# Substitutions in a minibinder against COA8 family protein CG14806

The target was the mitochondrial COA8 family protein CG14806 from Rhabditida.

Target sequence: MCIHDDQIRMDRRYDWVGPPHPVSKIRPIKLRRVDNESDLERQYREAREELNRWNSAFWAKHNSLFDTKKAEFVEQRKKELGRIEQISANDLSVFYKQFLDSQYTSMMAYNKAHNLSAFYIIPCSYM

Starting binder sequence: QKTKKEKKKRWRRVKDSPEALINIEVAYISYNYLWLQKLYLIAILNSGDSKNKKKIKKLIKKVEKAMEELDELVEDLIEDE

This is the structural model for those sequences.
């Protein structure tokens, strides 16, 4: 079973993307390899791939938390209303605002870290 | 001896531009930010301020359209089968 089946190997001469992460929606990436890759080229490639995984992990965590907190809010609100049917649009607006406020600091930290990483890694691809 | 099957065969080749992969990555980050902006717009719409409801609903639709266009952009940057 340890034998390679190479009919579907990703050709190293090209860049590849995987299927979207089910929660973050971000596709994993695999950068191509240049012949005789230098240490600097390898560090760049690995940093790009690592940034991609870091972004996917952040949005997966953020989006999972949103889903969990929304479900908790809806369940609690249904108990308060004594009904099994729909939560009002105003109720959901309250939840959305509360969630966004609760994530403000983590989102600011993410934006700062992401912009610093992207600024150093991807500046030459812009124009 | 098994389970290789779920290791997925969904890796697809990116078109032959170095900027294509970077654009795909940025597009997905932008997609998630647009989703957040949509939540903010919905929060404003349903918070009881009705003076601009029609305009806010129009903005929500524009954000949704932009998200769709980002998905289309990504597909254009990936090689067909």

Every structure and binding effect described here was predicted by computation, not measured.

## Step 1: E19N

Binder loop residue E19 only grazed target S125. With E19N in place, the binder was predicted to outperform the starting design, and the substitution was carried forward. N19 made no lasting contact with the target, so the contacts did not explain the gain.

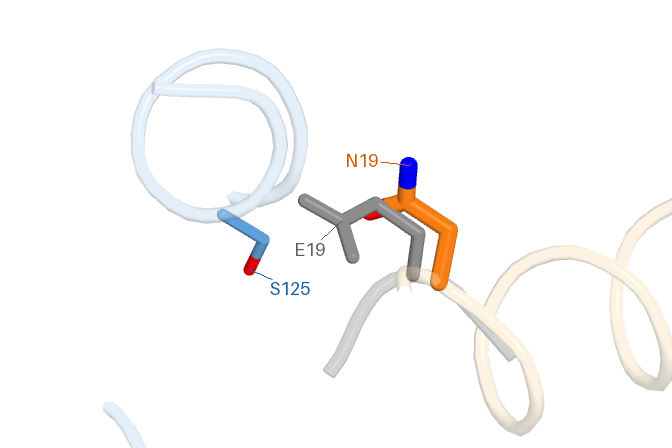
E19N near target S125, with the old side chain in gray, the new one in orange and the target in blue. Only one of the repeated predictions is pictured each time, with dashes for its possible hydrogen bonds; the text follows the consensus of the predictions, so the two can differ.

## Step 2: I22D

I22, in the binder's second helix, rested against target Y126. I22D went down as probably neutral for predicted binding and was not kept. D22 formed a salt bridge with target R48, which may have roughly repaid the lost hydrophobic contact.

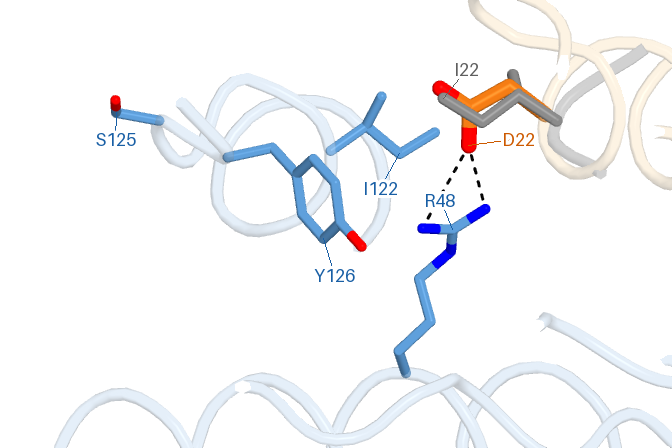
I22D with target R48, I122, S125 and Y126.

## Step 3: R12Y+L39E

Binder loop residue R12 shared a backbone hydrogen bond with target V17 and sat near the like-charged target R27. L39, in the second helix, lay against target F66, Y96, F99 and L100. The main point about R12Y+L39E was that it weakened the predicted interaction, so it was dropped.

Y12 kept the backbone bond, while E39 retained only target Y96. Placing a carboxylate in a hydrophobic patch was a plausible cost, although neither substitution was tested alone.

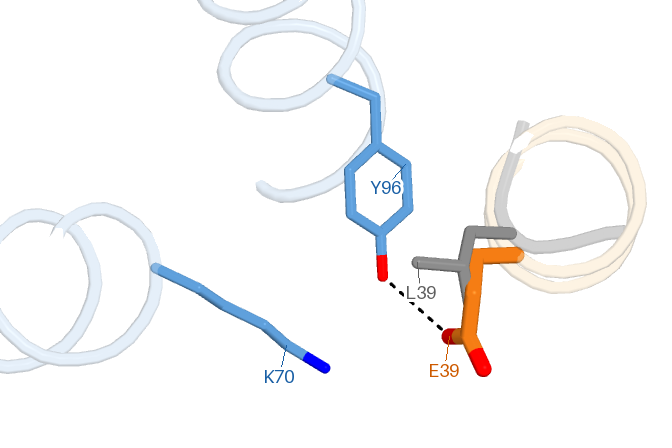
L39E with target K70 and Y96, the old binder overlaid on the new pose.

## Step 4: R13A+E75K

Binder loop residue R13 leaned on target Y14 and W16, and E75, in the third helix, formed a salt bridge with target R27. The R13A+E75K variant was predicted to bind worse than the best design so far and was set aside. A13 reached only target W16, and K75 had no stable partner. Either the reduced packing or the lost charge pair could have been responsible.

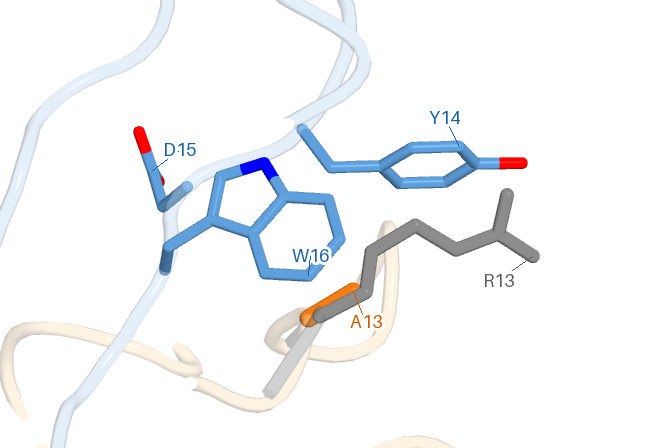
R13A with target Y14, D15 and W16.

## Step 5: W11L

Binder loop residue W11 nestled among target M10, W16, V17, G18, P28, I29 and K30. With W11L, predicted binding fell below that of the best design so far, and tryptophan stayed. L11 touched only target M10 and W16, suggesting that leucine could not span these loop segments as the broad indole ring had.

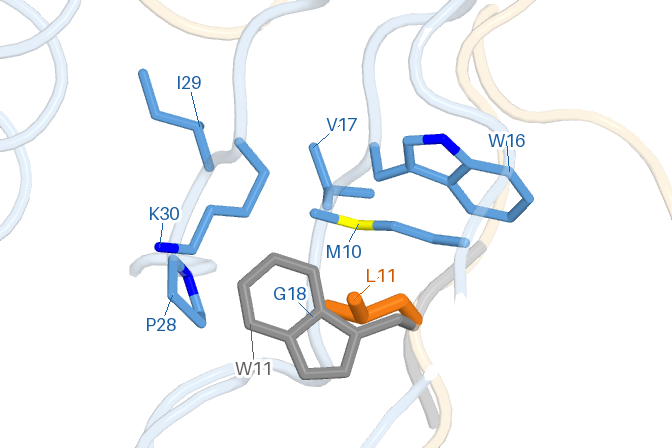
W11L among target M10, W16, V17, G18, P28, I29 and K30.

## Step 6: L21R

L21, in the binder's second helix, sat against target D15, I29 and L31. L21R was noted as a probable loss in predicted binding and was discarded. R21 formed a salt bridge with target D15 and still touched L31, but it left target I29 and approached the positive R48. Repulsion and poorer hydrophobic packing may have outweighed the new charge pair.

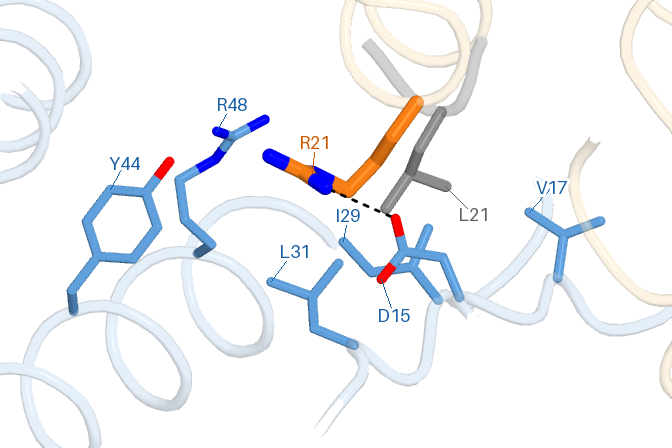
L21R with target D15, I29, L31 and R48.

## Step 7: W11E

Binder W11 bridged the target's loop segments around W16 and P28. W11E weakened the modelled interaction and was not retained. E11 only skimmed target W16, V17 and G18, and binder N32 lost its hydrogen bonds to target S24 and N63. As with leucine, the missing aromatic surface was the likely cause, perhaps compounded here by the charge.

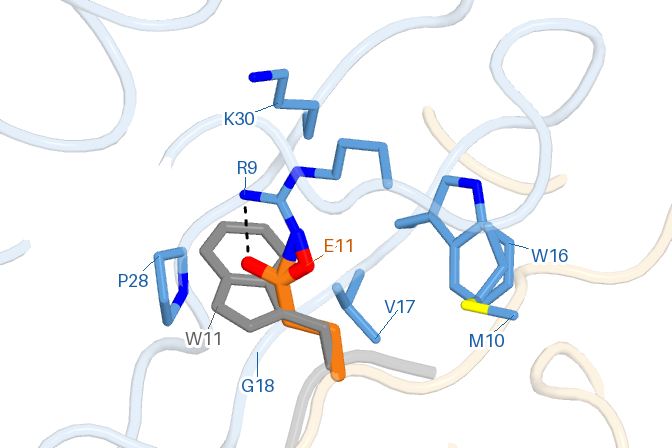
W11E with target M10, W16, V17, G18 and P28.

## Step 8: Y40A

Y40, in the binder's second helix, contacted target L100. The Y40A variant was predicted to bind about as well as the best design so far, which stayed unchanged. A40 hardly reached target L100. Elsewhere, binder L36 gained contact with target W59 as binder Y33 lost it, and binder N32 lost hydrogen bonds. The ring at position 40 appeared to contribute little overall.

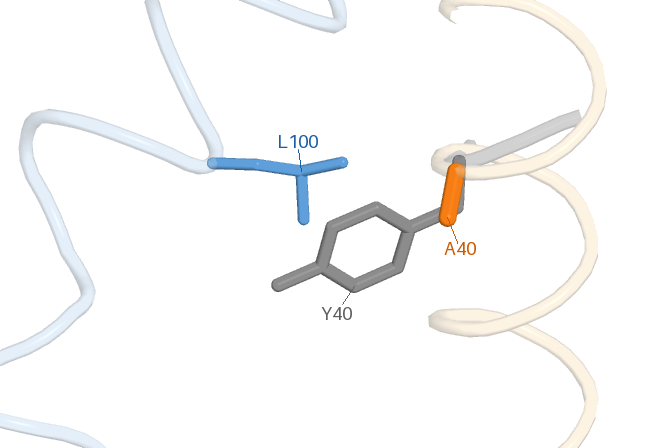
Y40A beside target L100.

## Step 9: I22F+Y33F

In the binder's second helix, I22 touched target Y126, while Y33 lay on target W59 and hydrogen-bonded to N111. With I22F+Y33F in place, the binder was predicted to underperform the best design so far, and neither was kept.

F22 shifted to target I122. F33 touched target N111 but, lacking a hydroxyl, made no hydrogen bond to it, and no longer lay on W59. Those losses may have mattered, though an effect of F22 could not be excluded.

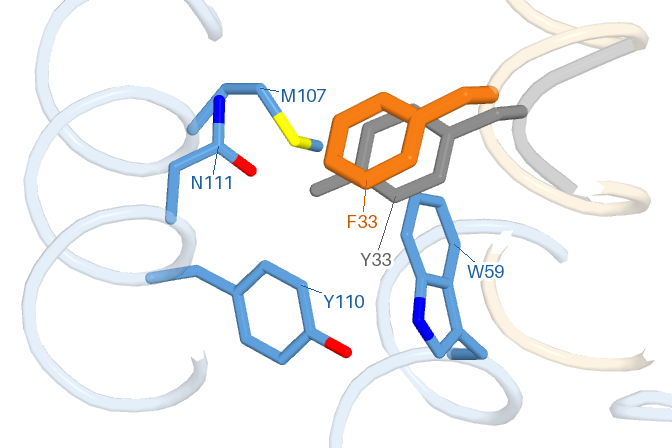
Y33F with target W59, M107, Y110 and N111.

## Step 10: W11V

The ring of binder W11 reached from target M10 and W16 across to P28, I29 and K30. The verdict on W11V was probably a worse binder, by prediction, and it was dropped. V11 held only target M10 and W16, just as leucine had. Hydrophobic character alone seemed insufficient without tryptophan's size and flat shape.

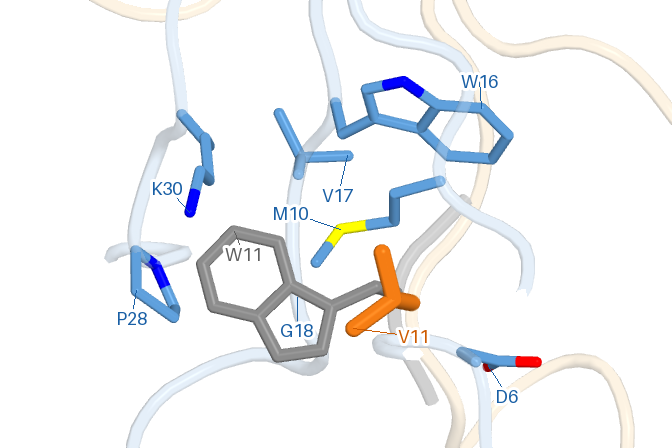
W11V with target M10, W16, V17, G18, P28 and K30.

## Step 11: V26F

V26, in the binder's second helix, had no persistent contact with the target. The effect of V26F was to weaken the computed interaction, so valine remained. F26 reached target I122, but binder L39 lost target Y96 and F99, and contacts around target S93 rearranged. The bulky ring may have shifted the helix at the expense of packing farther along.

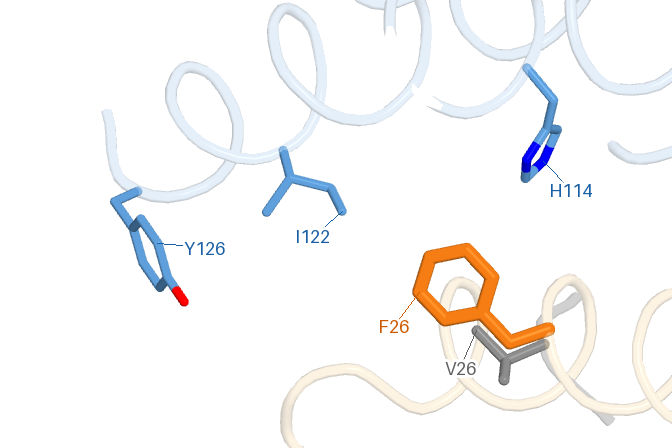
V26F with target H114, I122 and Y126.

## Step 12: V14W+Y33I

Binder loop residue V14 made a backbone hydrogen bond with target D15 and fitted against D15, W16 and V17. Binder Y33 engaged target W59 and N111. The V14W+Y33I variant was expected to bind worse and was not carried forward.

W14 kept its contacts with target D15 but lost W16 and V17. I33 kept target W59 without the hydrogen bond to N111. A poor fit in the loop, the missing polar contact or both could have accounted for the decline.

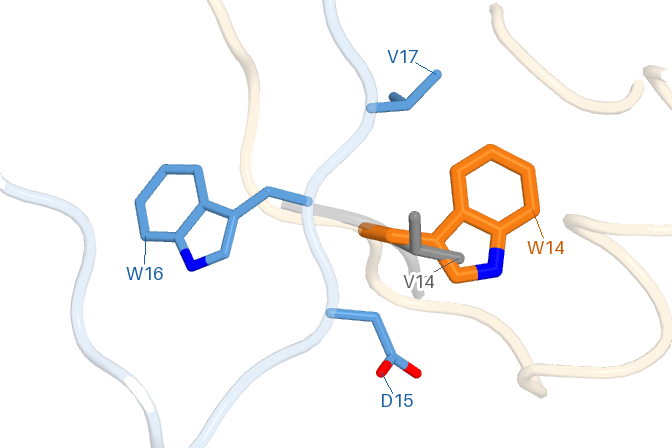
V14W with target D15, W16 and V17.

## Step 13: Y40K+A43V

In the binder's second helix, Y40 touched target L100, and A43 touched target Y96 and K97. With Y40K+A43V in place, the binder surpassed the best design so far in predicted binding, and both substitutions joined E19N.

K40 and V43 kept the same partners, while binder L36 gained target W59 and H62, and binder N46 gained target S93. Some other contacts lapsed. Valine may have filled its site more fully while lysine's aliphatic stem stood in for the ring, but neither could be credited alone.

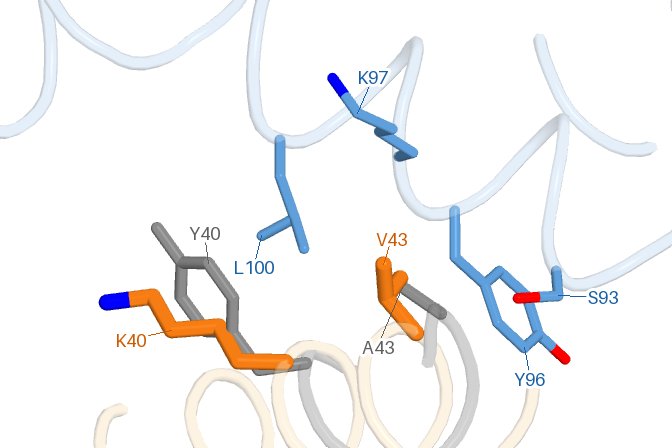
Y40K+A43V with target S93, Y96, K97 and L100.

## Step 14: Y33K

Binder Y33 now lay against target W59, M107 and Y110 and hydrogen-bonded to N111. Y33K was entered as probably neutral for modelled binding, and tyrosine was retained. K33 preserved both the packing against target W59 and the bond to N111. That combination, absent with phenylalanine and isoleucine, may have mattered more than an aromatic ring.

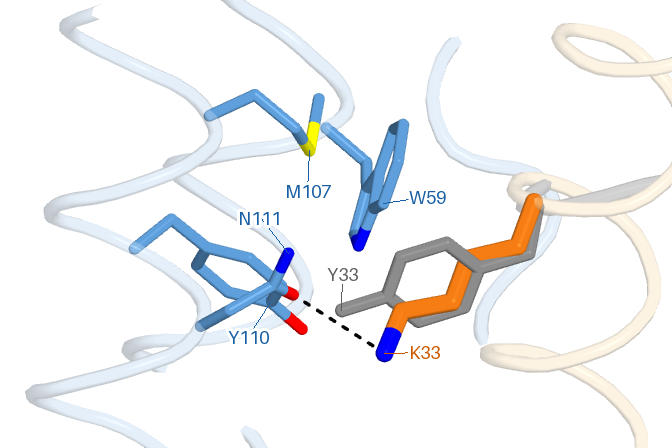
Y33K with target W59, M107, Y110 and N111.

## Step 15: V14K

Binder V14 sat against target D15, W16 and V17, its backbone bonded to D15. What mattered about V14K was that it weakened the predicted interaction, and it was set aside. K14 kept the backbone bond and added a salt bridge to target D15, but lost W16 and came near the positive R32. Tryptophan had also lost target W16, suggesting that this site suited a compact side chain.

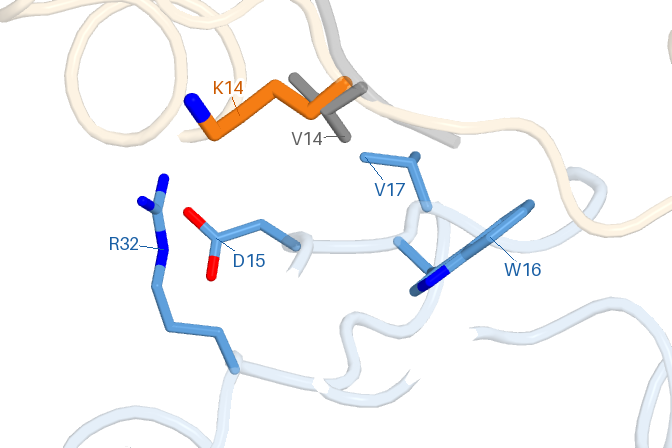
V14K with target D15, W16, V17 and R32.

## Step 16: Y28E

Y28, in the binder's second helix, lay along target K25, I26 and R27 and hydrogen-bonded to R27. The Y28E variant was predicted to bind better and became the best design so far. E28 gave up target K25 but still touched I26 and R27, forming a hydrogen bond to the R27 backbone and a salt bridge to its side chain. A negative charge probably complemented this basic loop better than tyrosine had.

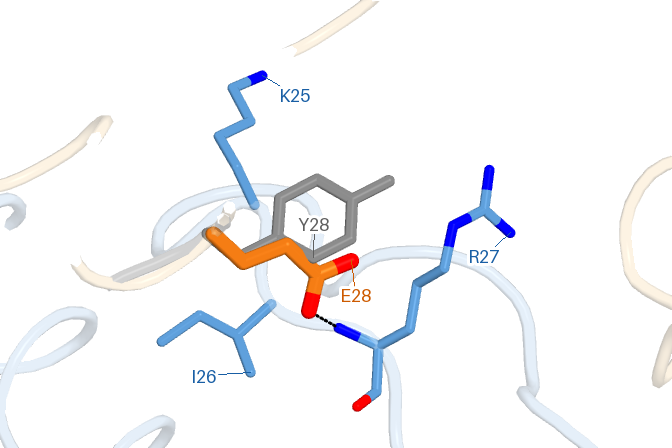
Y28E with target K25, I26 and R27.

## Step 17: I22D

In the updated binder, I22 only brushed target R48. With I22D in place, predicted binding matched the best design so far, and isoleucine stayed. D22 again paired with target R48, while binder I24 lost target V17. The salt bridge may have earned little more than the cost of drawing its charges out of water.

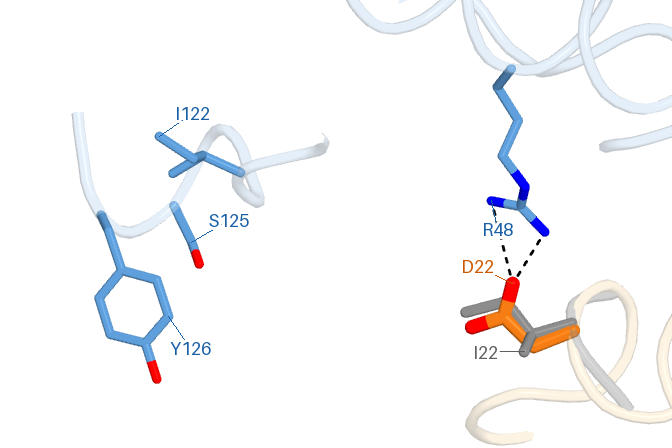
I22D beside target R48, I122, S125 and Y126.

## Step 18: L21V+L36N

In the binder's second helix, L21 contacted target D15, I29 and L31, and L36 contacted target W59, H62 and M107. L21V+L36N was marked as probably neutral for predicted binding and was not adopted. V21 kept the same partners, while N36 traded its packing for a hydrogen bond to target H62. Both substitutions may have been tolerated, or their effects may have cancelled.

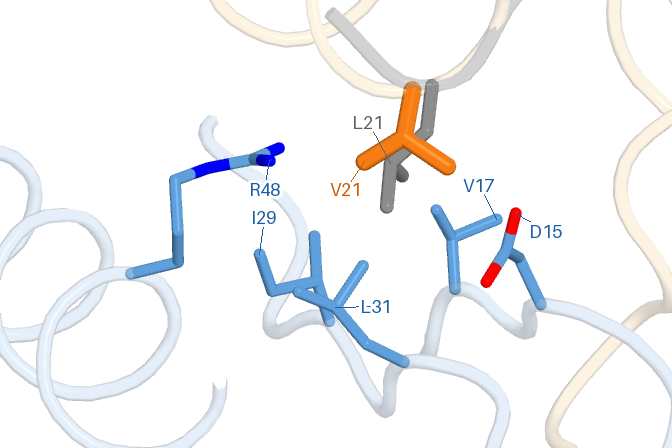
L21V with target D15, V17, I29, L31 and R48.

## The final design and what the target favored

The best design overall carried E19N+Y28E+Y40K+A43V. It was predicted to bind far better than the start, and its interface was modelled with confidence.

Final binder sequence: QKTKKEKKKRWRRVKDSPNALINIEVAEISYNYLWLQKLKLIVILNSGDSKNKKKIKKLIKKVEKAMEELDELVEDLIEDE

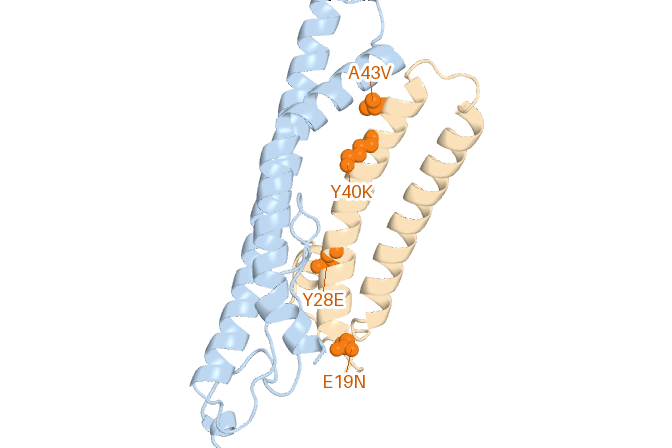
The whole final complex, with the target in pale blue, the binder in pale orange and side chains differing from the start as orange spheres.

Against the target's loops, the predictions favored tryptophan at binder position 11, a compact hydrophobic residue at 14 and an aliphatic one at 21. Backbone hydrogen bonds tied binder positions 12 and 14 to target V17 and D15. Target R27 suited acidic partners, most clearly at binder position 28 and possibly at 75.

Against the target's helices, they appeared to favor a side chain at binder position 33 able both to pack and to hydrogen-bond, a hydrophobic residue at 39, and lysine at 40 together with valine at 43, though much of this evidence came from paired substitutions. Asparagine was preferred to glutamate at 19, for no evident structural reason.

The predictions argued against shrinking binder W11, placing long positive side chains at 14 or 21, and adding a bulky ring at 26. A new salt bridge was not enough by itself: those to target R48 left predicted binding level, and those to target D15 came with lost packing, nearby like charges and weaker predicted binding.